# Designing a minibinder against YedF

The target is the sulfurtransferase-like selenium metabolism protein YedF from Marinilabiliaceae, possibly a single domain of it.

Target sequence: MHTVDTKGHLCPEPLIMARNAMKEVKEGEKMLVISDNETSYQNLMSFLSDLGANPVADQKEGQYFIEITKPAETSSGKEGNPEAYCNIPHNMPEDSNYVVVARGANMGEGDEELGSLLIRGYFNALKGMDNLPTHIIMYNGGVKLALKDTDTSESLAELEDKGVSIIVCGTCIDYYQIKEKVSVGRISNMYQIATKLAEAGHVVYL

Starting binder: MSEEERLIAEGAEAYRRVERAEHGPVSPDELEEMLETARQLLRELDDYNSPRARRVKAMLRFAIRMAIRMLR

Backbone model:
């Protein structure tokens, strides 16, 4: 039986490999496609089913063995588009659905010295949390938290290293004339900031 | 292929590299390279908002944290 080993490959490569291999077998002939992960397996099953190959899967020792039968040529005669099947598996971890907004260099309103202490403490605590935000968005006076040689920029860099996207308002950077001093994050515009705020499941205002 | 489609494909592959590394031997140098690749792709994708782009960004954030755990 003709065998296609797609282990170590990701979408669309396993689908391309399976499609190319089907060209080498006769109508009605069986072949085997091997996959090493659930995402490739699900994409292969959808793709091969749509081609009429009637895939039947078995799972052994953490691998997926997909037996197919070379279909009779369809009315279209087309080989399908592997790129269209690159789906994210349903058992992937959900993205964090909250963002944090720093509107100023302080946490909350009130005593400025205390507010400065509190926002430093917040970022330090955040570094140790499991449930991290997708974004920390800074605008107005909050852009100063990202400046080089600040304790806050060091904490923000650690958060960025952990996959938290640090966003700095470009208009605000231009206003303060501090673009050359920004040491962490990415300078962005208000349209993108508004989009991220609108798409967040929850917004934490500091 | 559009830039967004290219970045989505590269991001999915970057996630798969980390997923494969979880189940086999991998050097710290390889993990650092994979980690930096995932970080760069996450930055490049951040302003793309299609459902596929959002899903790949989630995959990349998970991969980054997985790789950091493996480096400890």
């Amino acid at each position: 039986m003709h065998t296609v080993d797609t282990k170590g490959h990701l979408c669309p490569e396993p689908l391309i490999m399976a499609r190319n291999a089907m060209k080498e077998v006769k109508e009605g002939e069986k072949m085997l496609v091997i996959s090493d992960n659930e995402t490739s397996y699900q994409n292969l099953m959808s793709f091969l089913s749509d081609l009429g190959a009637n895939p039947v899967a078995d799972q052994k020792e953490g691998q997926y063995f997909i037996e197919i039968t070379k279909p009779a040529e369809t009315s279209s005669g087309k080989e399908g588009n592997p790129e269209a099947y690159c789906n994210i598996p349903h058992n992937m971890p959900e993205d964090s659905n909250y963002v944090v907004v720093a509107r100023g260099a302080n946490m909350g309103e009130g005593d400025e010295e205390l507010g400065s202490l509190l926002i430093r403490g917040y970022f330090n605590a955040l570094k140790g949390m499991d449930n991290l935000p997708t974004h920390i968005i800074m605008y107005n006076g909050g852009v100063k938290l990202a400046l080089k040689d600040t304790d806050t920029s060091e904490s923000l860099a650690e958060l960025e290293d952990k996959g938290v996207s640090i966003i700095v308002c470009g208009t605000c950077i231009d206003y303060y004339q501090i673009k050359e001093k920004v040491s962490v994050g990415r300078i962005s515009n208000m349209y993108q900031i508004a989009t991220k705020l609108a798409e967040a499941g929850h917004v934490v205002y500091l | 292929m559009s830039e967004e489609e290219r970045l989505i494909a590269e991001g999915a592959e970057a996630y798969r590299r980390v997923e494969r590394a979880e189940h086999g031997p991998v050097s710290p140098d390889e993990l650092e390279e994979m980690l930096e690749t995932a970080r760069q792709l996450l930055r490049e994708l951040d302003d793309y908002n299609s459902p596929r782009a959002r899903r790949v960004k989630a995959m990349l954030r998970f991969a980054i944290r997985m790789a950091i755990r493996m480096l400890r």

All structures and binding effects here are computed, and would need confirming by experiment.

## Glu13→Lys and Arg55→Asn

This pair is predicted to weaken binding, so the starting design remains the template. Position 13, in helix 1, makes no steady contact either way. In helix 3, Arg55 rests against the target's Ile88 and asparagine does not, perhaps because it is too short.

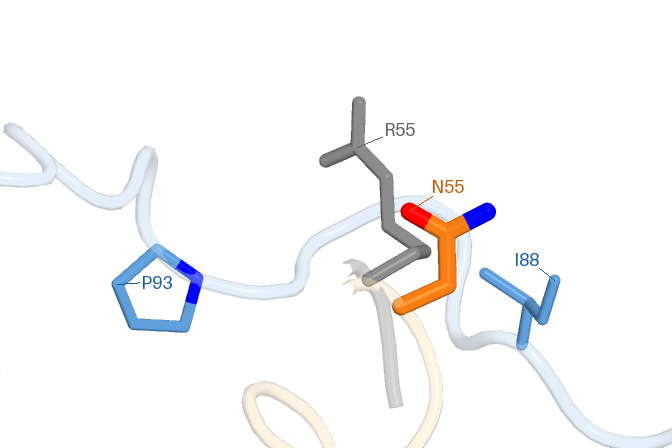
Arg55→Asn near target Ile88 and Pro93, with the old side chain gray, the new one orange and target residues blue. Each close-up shows one of several predicted models, with close polar atoms joined by dashes; the text goes by what most predictions agree on, which may be fewer bonds.

## Arg43→Tyr, Arg61→Ala and Ile64→Val

The modelled interface deteriorates sharply, leaving no reliable pose, and the candidate is dropped. Arg43 in helix 2 only grazes the target. In helix 3, however, Arg61 pairs with target Asp95 and hydrogen-bonds to Gly163 and Ser165, while Ile64 covers Lys162 and Gly163. Trimming both plausibly removes an anchor.

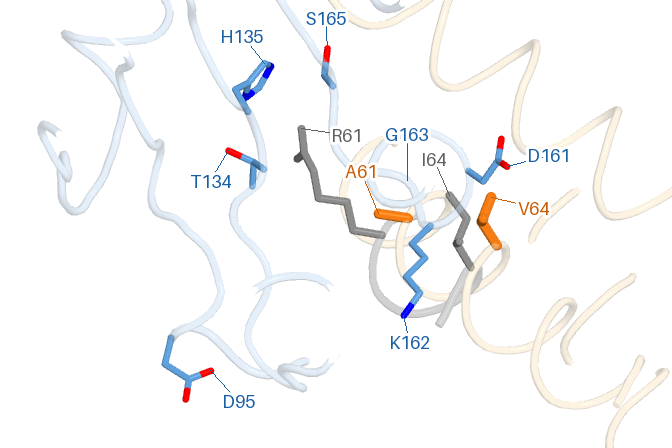
Arg61→Ala and Ile64→Val beside target Asp95, Thr134, Lys162, Gly163 and Ser165.

## Arg16→Lys and Arg39→Phe

These mutations are predicted to weaken binding greatly and are discarded. No dependable pose emerges. Arg16 in helix 1 merely brushes target Pro89, whereas Arg39 in helix 2 donates a hydrogen bond to the target's Asp161 backbone, which phenylalanine's side chain cannot do.

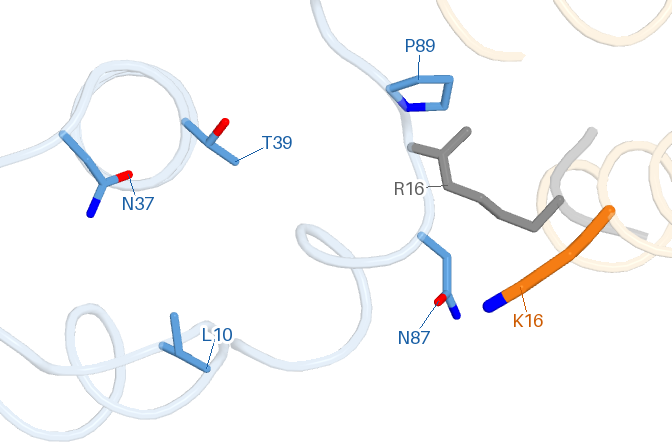
Arg16→Lys near target Asn87 and Pro89.

## Ala58→Trp and Arg65→Gln

Predicted binding is essentially unchanged, and the template stays. In helix 3, tryptophan trades alanine's contact with target Asp95 for the loop residues Met92, Pro93 and Glu94. Glutamine loses arginine's packing on target Leu132 and its bond to the Lys162 backbone. The effects may cancel.

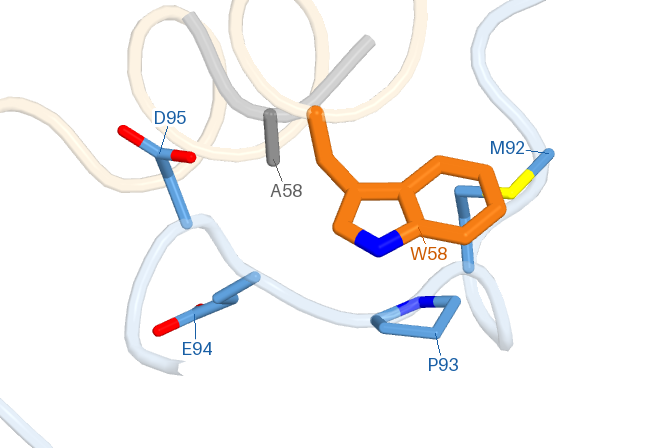
Ala58→Trp beside target Met92, Pro93, Glu94 and Asp95.

## Arg39→Asp and Phe62→His

Here the modelled interface deteriorates badly, with no trustworthy pose, and neither mutation is kept. Phe62 in helix 3 has no steady contact to lose. Asp39 would replace a hydrogen-bond donor with a negative charge facing target Glu160 and Asp161, a likely mismatch.

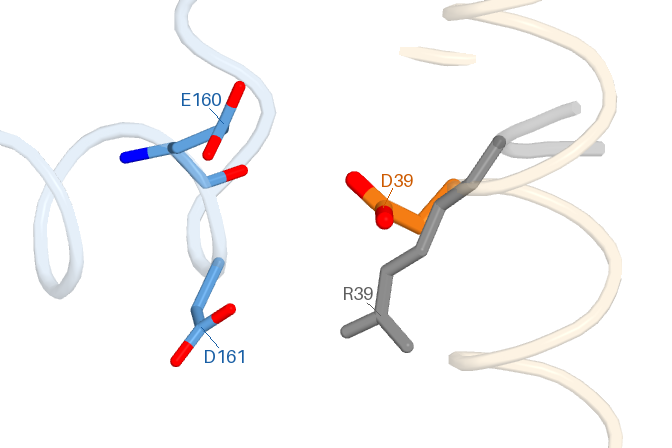
Arg39→Asp near target Glu160 and Asp161.

## Arg16→Leu and Ile68→Lys

This candidate is predicted to weaken binding substantially and is set aside. Leu16 only skims target Glu83 and Ala84. Lys68, late in helix 3, still meets target Lys162, perhaps unfavorably given their like charges. The binder shifts, pulling Ala58 and Met59 off target Asp95 and Ile88.

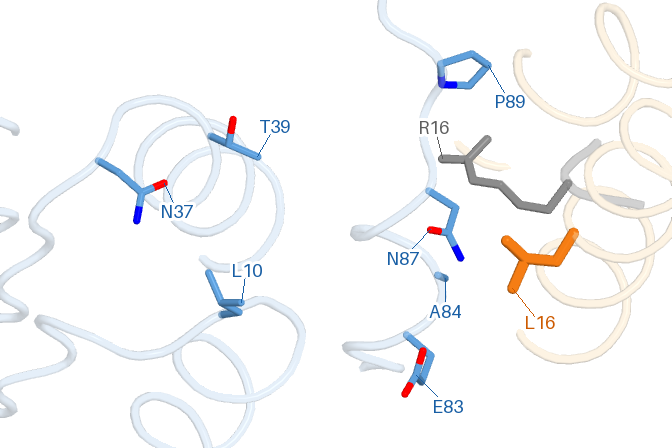
Arg16→Leu near target Glu83, Ala84, Asn87 and Pro89.

## Arg39→Thr and Ile64→Lys

The modelled interface deteriorates markedly, so the template stands. Threonine touches target Glu160 but loses the bond to Asp161. Lys64 reaches the Glu160 backbone while leaving Lys162, and the binder's Leu42 comes off target Gly163. New polar contacts apparently cannot replace the original fit.

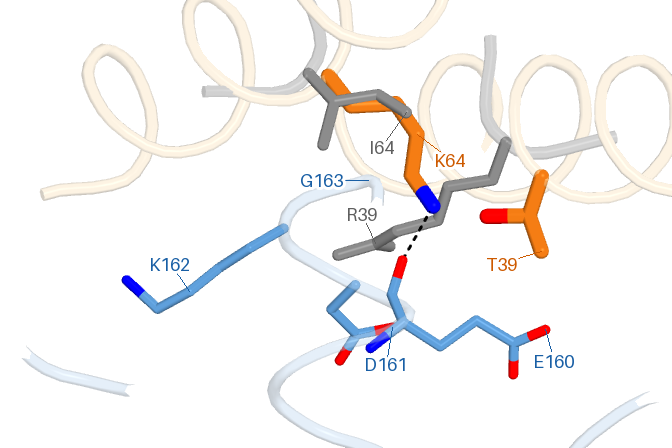
Ile64→Lys and Arg39→Thr beside target Glu160, Asp161, Lys162 and Gly163.

## Arg52→Met and Arg65→Gln

Together these are predicted to strengthen binding, and the candidate becomes the template. Early in helix 3, arginine hardly reaches target Ile88, but methionine settles against Ala84, Tyr85 and Ile88, a nonpolar patch suited to its flexible hydrophobic chain. This time Gln65 keeps the bond to the target's Lys162 backbone. Met52 seems the likelier contributor, though it is not tested alone.

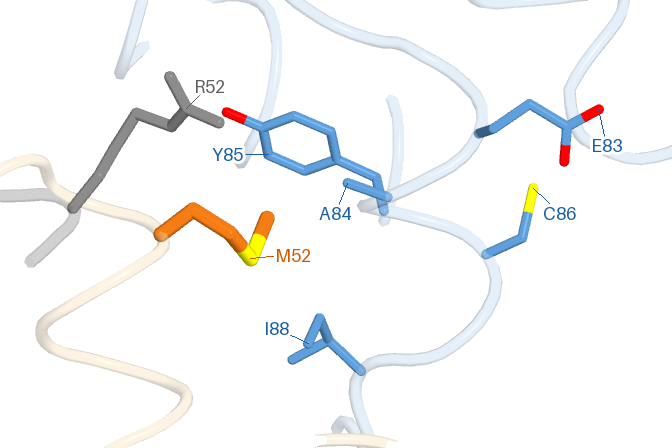
Arg52→Met beside target Ala84, Tyr85 and Ile88.

## Asp47→His and Ile64→Leu

Binding is predicted to weaken considerably, and both mutations are rejected. Asp47, in the loop after helix 2, forms salt bridges with target Arg186 and Lys196; histidine only leans on Arg186. Leu64 scarcely reaches the surface isoleucine covered, and the binder's Arg61 loses its bonds to target Thr134 and Ser165. Both charge and shape may matter.

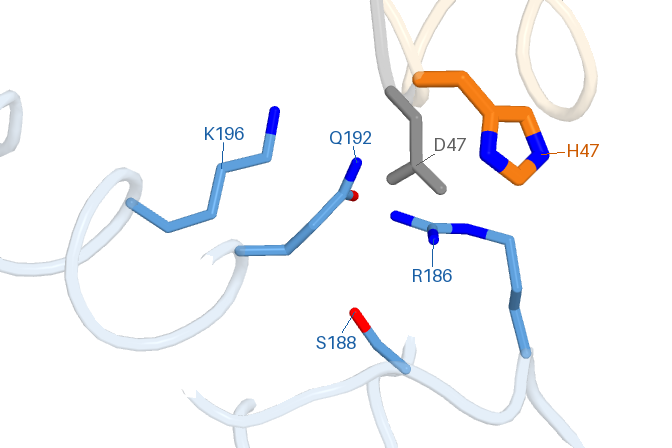
Asp47→His near target Arg186, Gln192 and Lys196.

## Glu13→Ala and Met59→Ala

The modelled interface improves, making this the new template. Ala13 just brushes target Asn87. In helix 3, Met59 lies across target Ile88, Pro89 and Met92, whereas alanine keeps only Met92. Helix 1 now gains contacts, with Ala12 on target Ala84 and Ile88 and Tyr15 on Ile88. The smaller side chains may let it approach more closely.

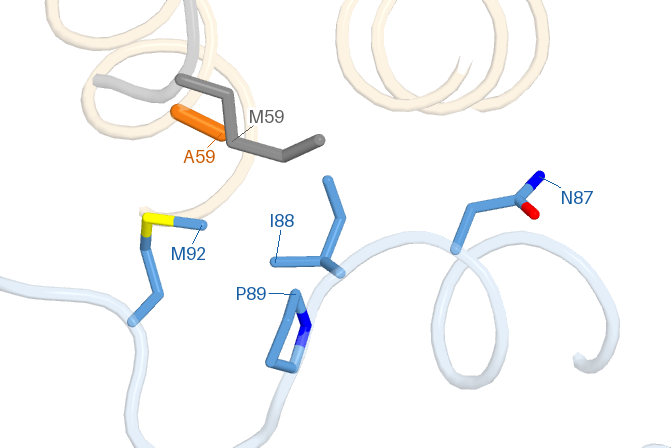
Met59→Ala beside target Ile88, Pro89 and Met92.

## Ala9→Glu and Ala63→Gly

The modelled interface holds about level, and the template is retained. In helix 1, glutamate hydrogen-bonds to target Asn81, which alanine hardly reaches, but the binder's Tyr15 slips off Pro89. Position 63 makes no steady contact, although glycine could destabilize helix 3 and offset a gain.

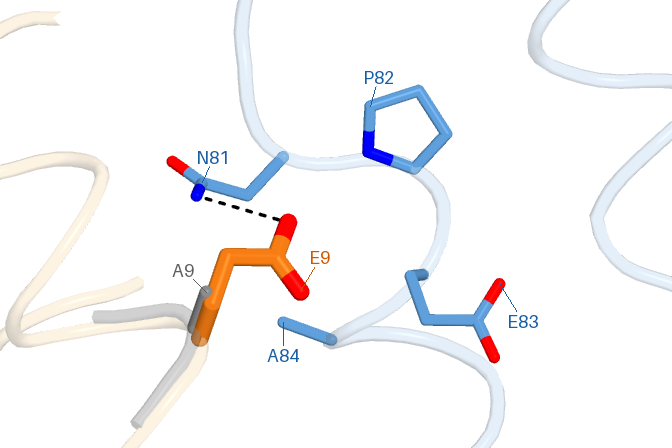
Ala9→Glu beside target Asn81, Pro82, Glu83 and Ala84.

## Ala9→Glu, Val26→Ala and Ala58→Trp

This combination is predicted to strengthen binding and is carried forward as the template. Glu9 again bonds to target Asn81, while loop position 26 stays off the interface. Trp58 spreads over target Met92, Pro93, Glu94, Asn97 and Thr134 and hydrogen-bonds to the Asp95 backbone, although the binder's Arg61 loses its salt bridge there. A broad ring with a donor seems to suit this loop. Still, Glu9 and Trp58 each appeared in a neutral candidate, so neither earns sole credit.

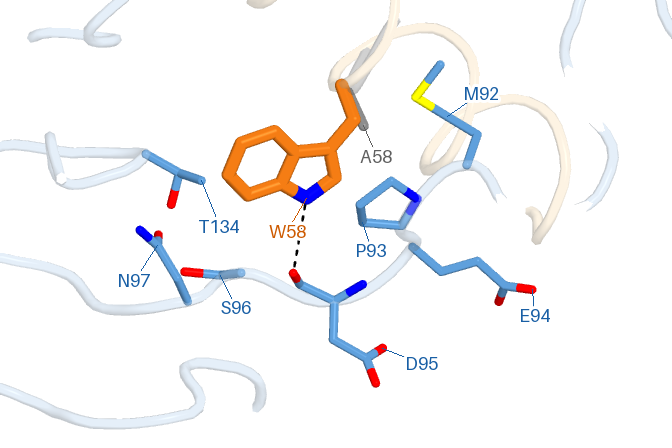
Ala58→Trp against the target's Met92–Asn97 loop and Thr134.

## Arg39→His, Pro51→His and Ile68→Glu

The modelled interface deteriorates, and the candidate is passed over. At the start of helix 3, His51 adds hydrogen bonds to target Ser49, Asp50 and Glu94, where proline simply touches Asp50. But His39 loses the bond to target Asp161, Glu68 leaves Lys162, and helix 1 loosens from Asn81. These losses probably outweigh the gains.

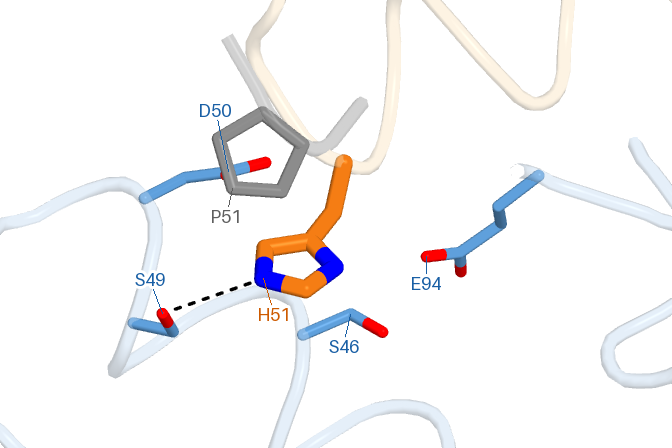
Pro51→His beside target Ser46, Ser49, Asp50 and Glu94.

## Asp47→Trp, Pro51→Arg and Arg54→Met

These mutations are predicted to weaken binding severely and are not adopted. Arg51 gains a salt bridge to target Asp50, but Met54 in helix 3 gives up those to Glu94 and Asp95. Trp47 contacts target Gln192, while both it and neighboring Asp46 lose the bridges to Arg186 and Lys196. Lost charge pairing is the likely cost.

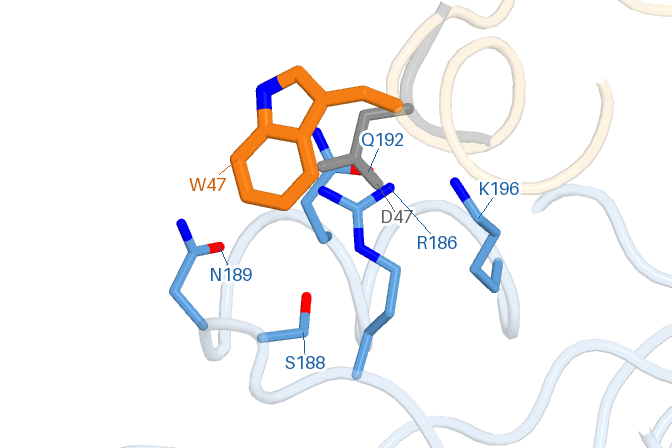
Asp47→Trp near target Arg186, Gln192 and Lys196.

## Glu5→Lys and Ala59→Arg

The modelled interface deteriorates steeply, leaving the template in place. In helix 1, Lys5 loses glutamate's hold on target Asn81. Arg59 abandons target Met92 and only grazes Pro89, and the binder's Tyr15 lifts off Ile88 and Met92. A long, charged side chain probably fits this nonpolar spot poorly.

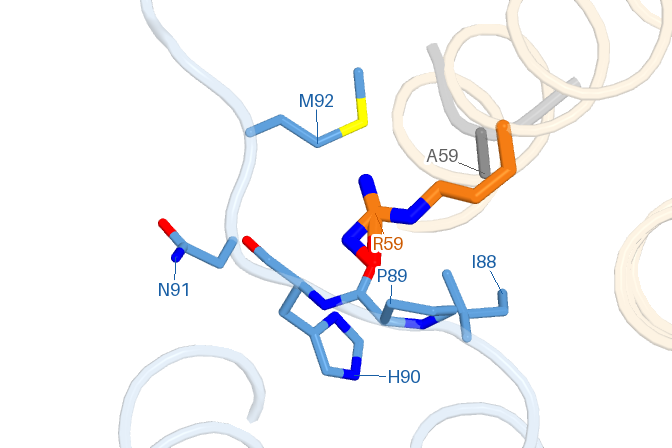
Ala59→Arg near target Ile88, Pro89 and Met92.

## Glu4→Asp, Ala12→Val and Tyr15→Asn

These helix 1 mutations are predicted to weaken binding greatly, and none is kept. Position 4 stays clear of the target, and Val12 preserves alanine's contacts with Ala84 and Ile88. Asn15 swaps tyrosine's packing on target Ile88, Pro89 and Met92 for a bond to the Asn87 backbone, probably a poor exchange. The binder's Glu5 and Ile8 also leave target Asn81.

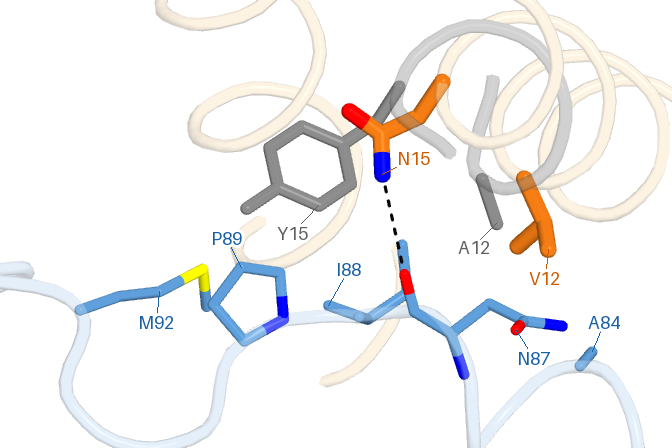
Tyr15→Asn and Ala12→Val beside target Ala84, Asn87, Ile88, Pro89 and Met92.

## Arg43→Trp and Ala59→Leu

Binding is predicted to weaken, so the template is unchanged. Trp43 lies against target Arg186, which arginine only brushes, and Leu59 extends from target Met92 to Ile88 and Pro89. Yet helix 1 loses contacts with target Asn81, again suggesting that bulk at position 59 displaces it.

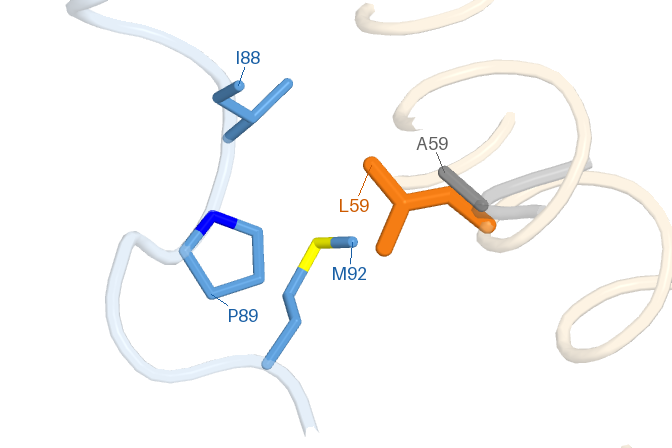
Ala59→Leu beside target Ile88, Pro89 and Met92.

## The final design

The best design carries Ala9→Glu, Glu13→Ala, Val26→Ala, Arg52→Met, Ala58→Trp, Met59→Ala and Arg65→Gln. It is predicted to bind far more strongly than the starting design, with a confidently modelled interface.

Final binder: MSEEERLIEEGAAAYRRVERAEHGPASPDELEEMLETARQLLRELDDYNSPMARRVKWALRFAIQMAIRMLR

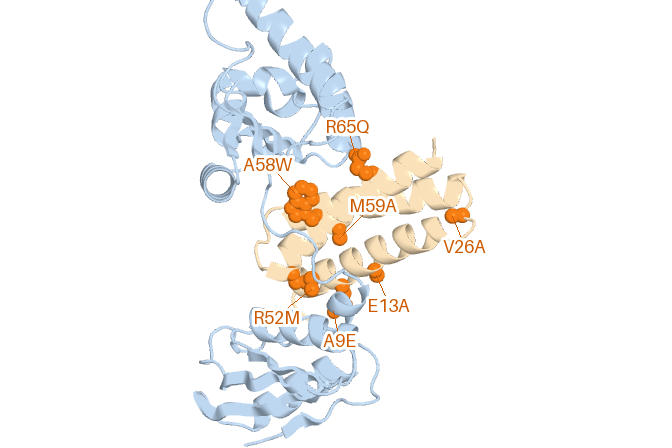
The final complex, with the target pale blue, the binder pale orange and the mutated side chains as orange spheres.

## What YedF wants from a binder

The predictions favor nonpolar packing along the target's Ala84–Pro93 stretch, from methionine at binder position 52 and aromatic rings at 15 and 58, with a small residue at 59. They also favor keeping helix 1 against target Asn81 through Glu5, Ile8 and Glu9.

Charge pairing is favored too: binder Asp46 and Asp47 face target Arg186 and Lys196, while binder Arg54 and Arg55 meet target Asp50, Glu94 and Asp95. Around target Asp161–Ser165, the preferred binder residues are the donors Arg39 and Arg61, with isoleucine at 64 and 68.

Because mutations always come in groups, individual roles remain inferences. Even so, the predictions argue against replacing Arg39, Asp47 or Ile64, enlarging residue 59, putting charge at 68, or trading established packing for new hydrogen bonds.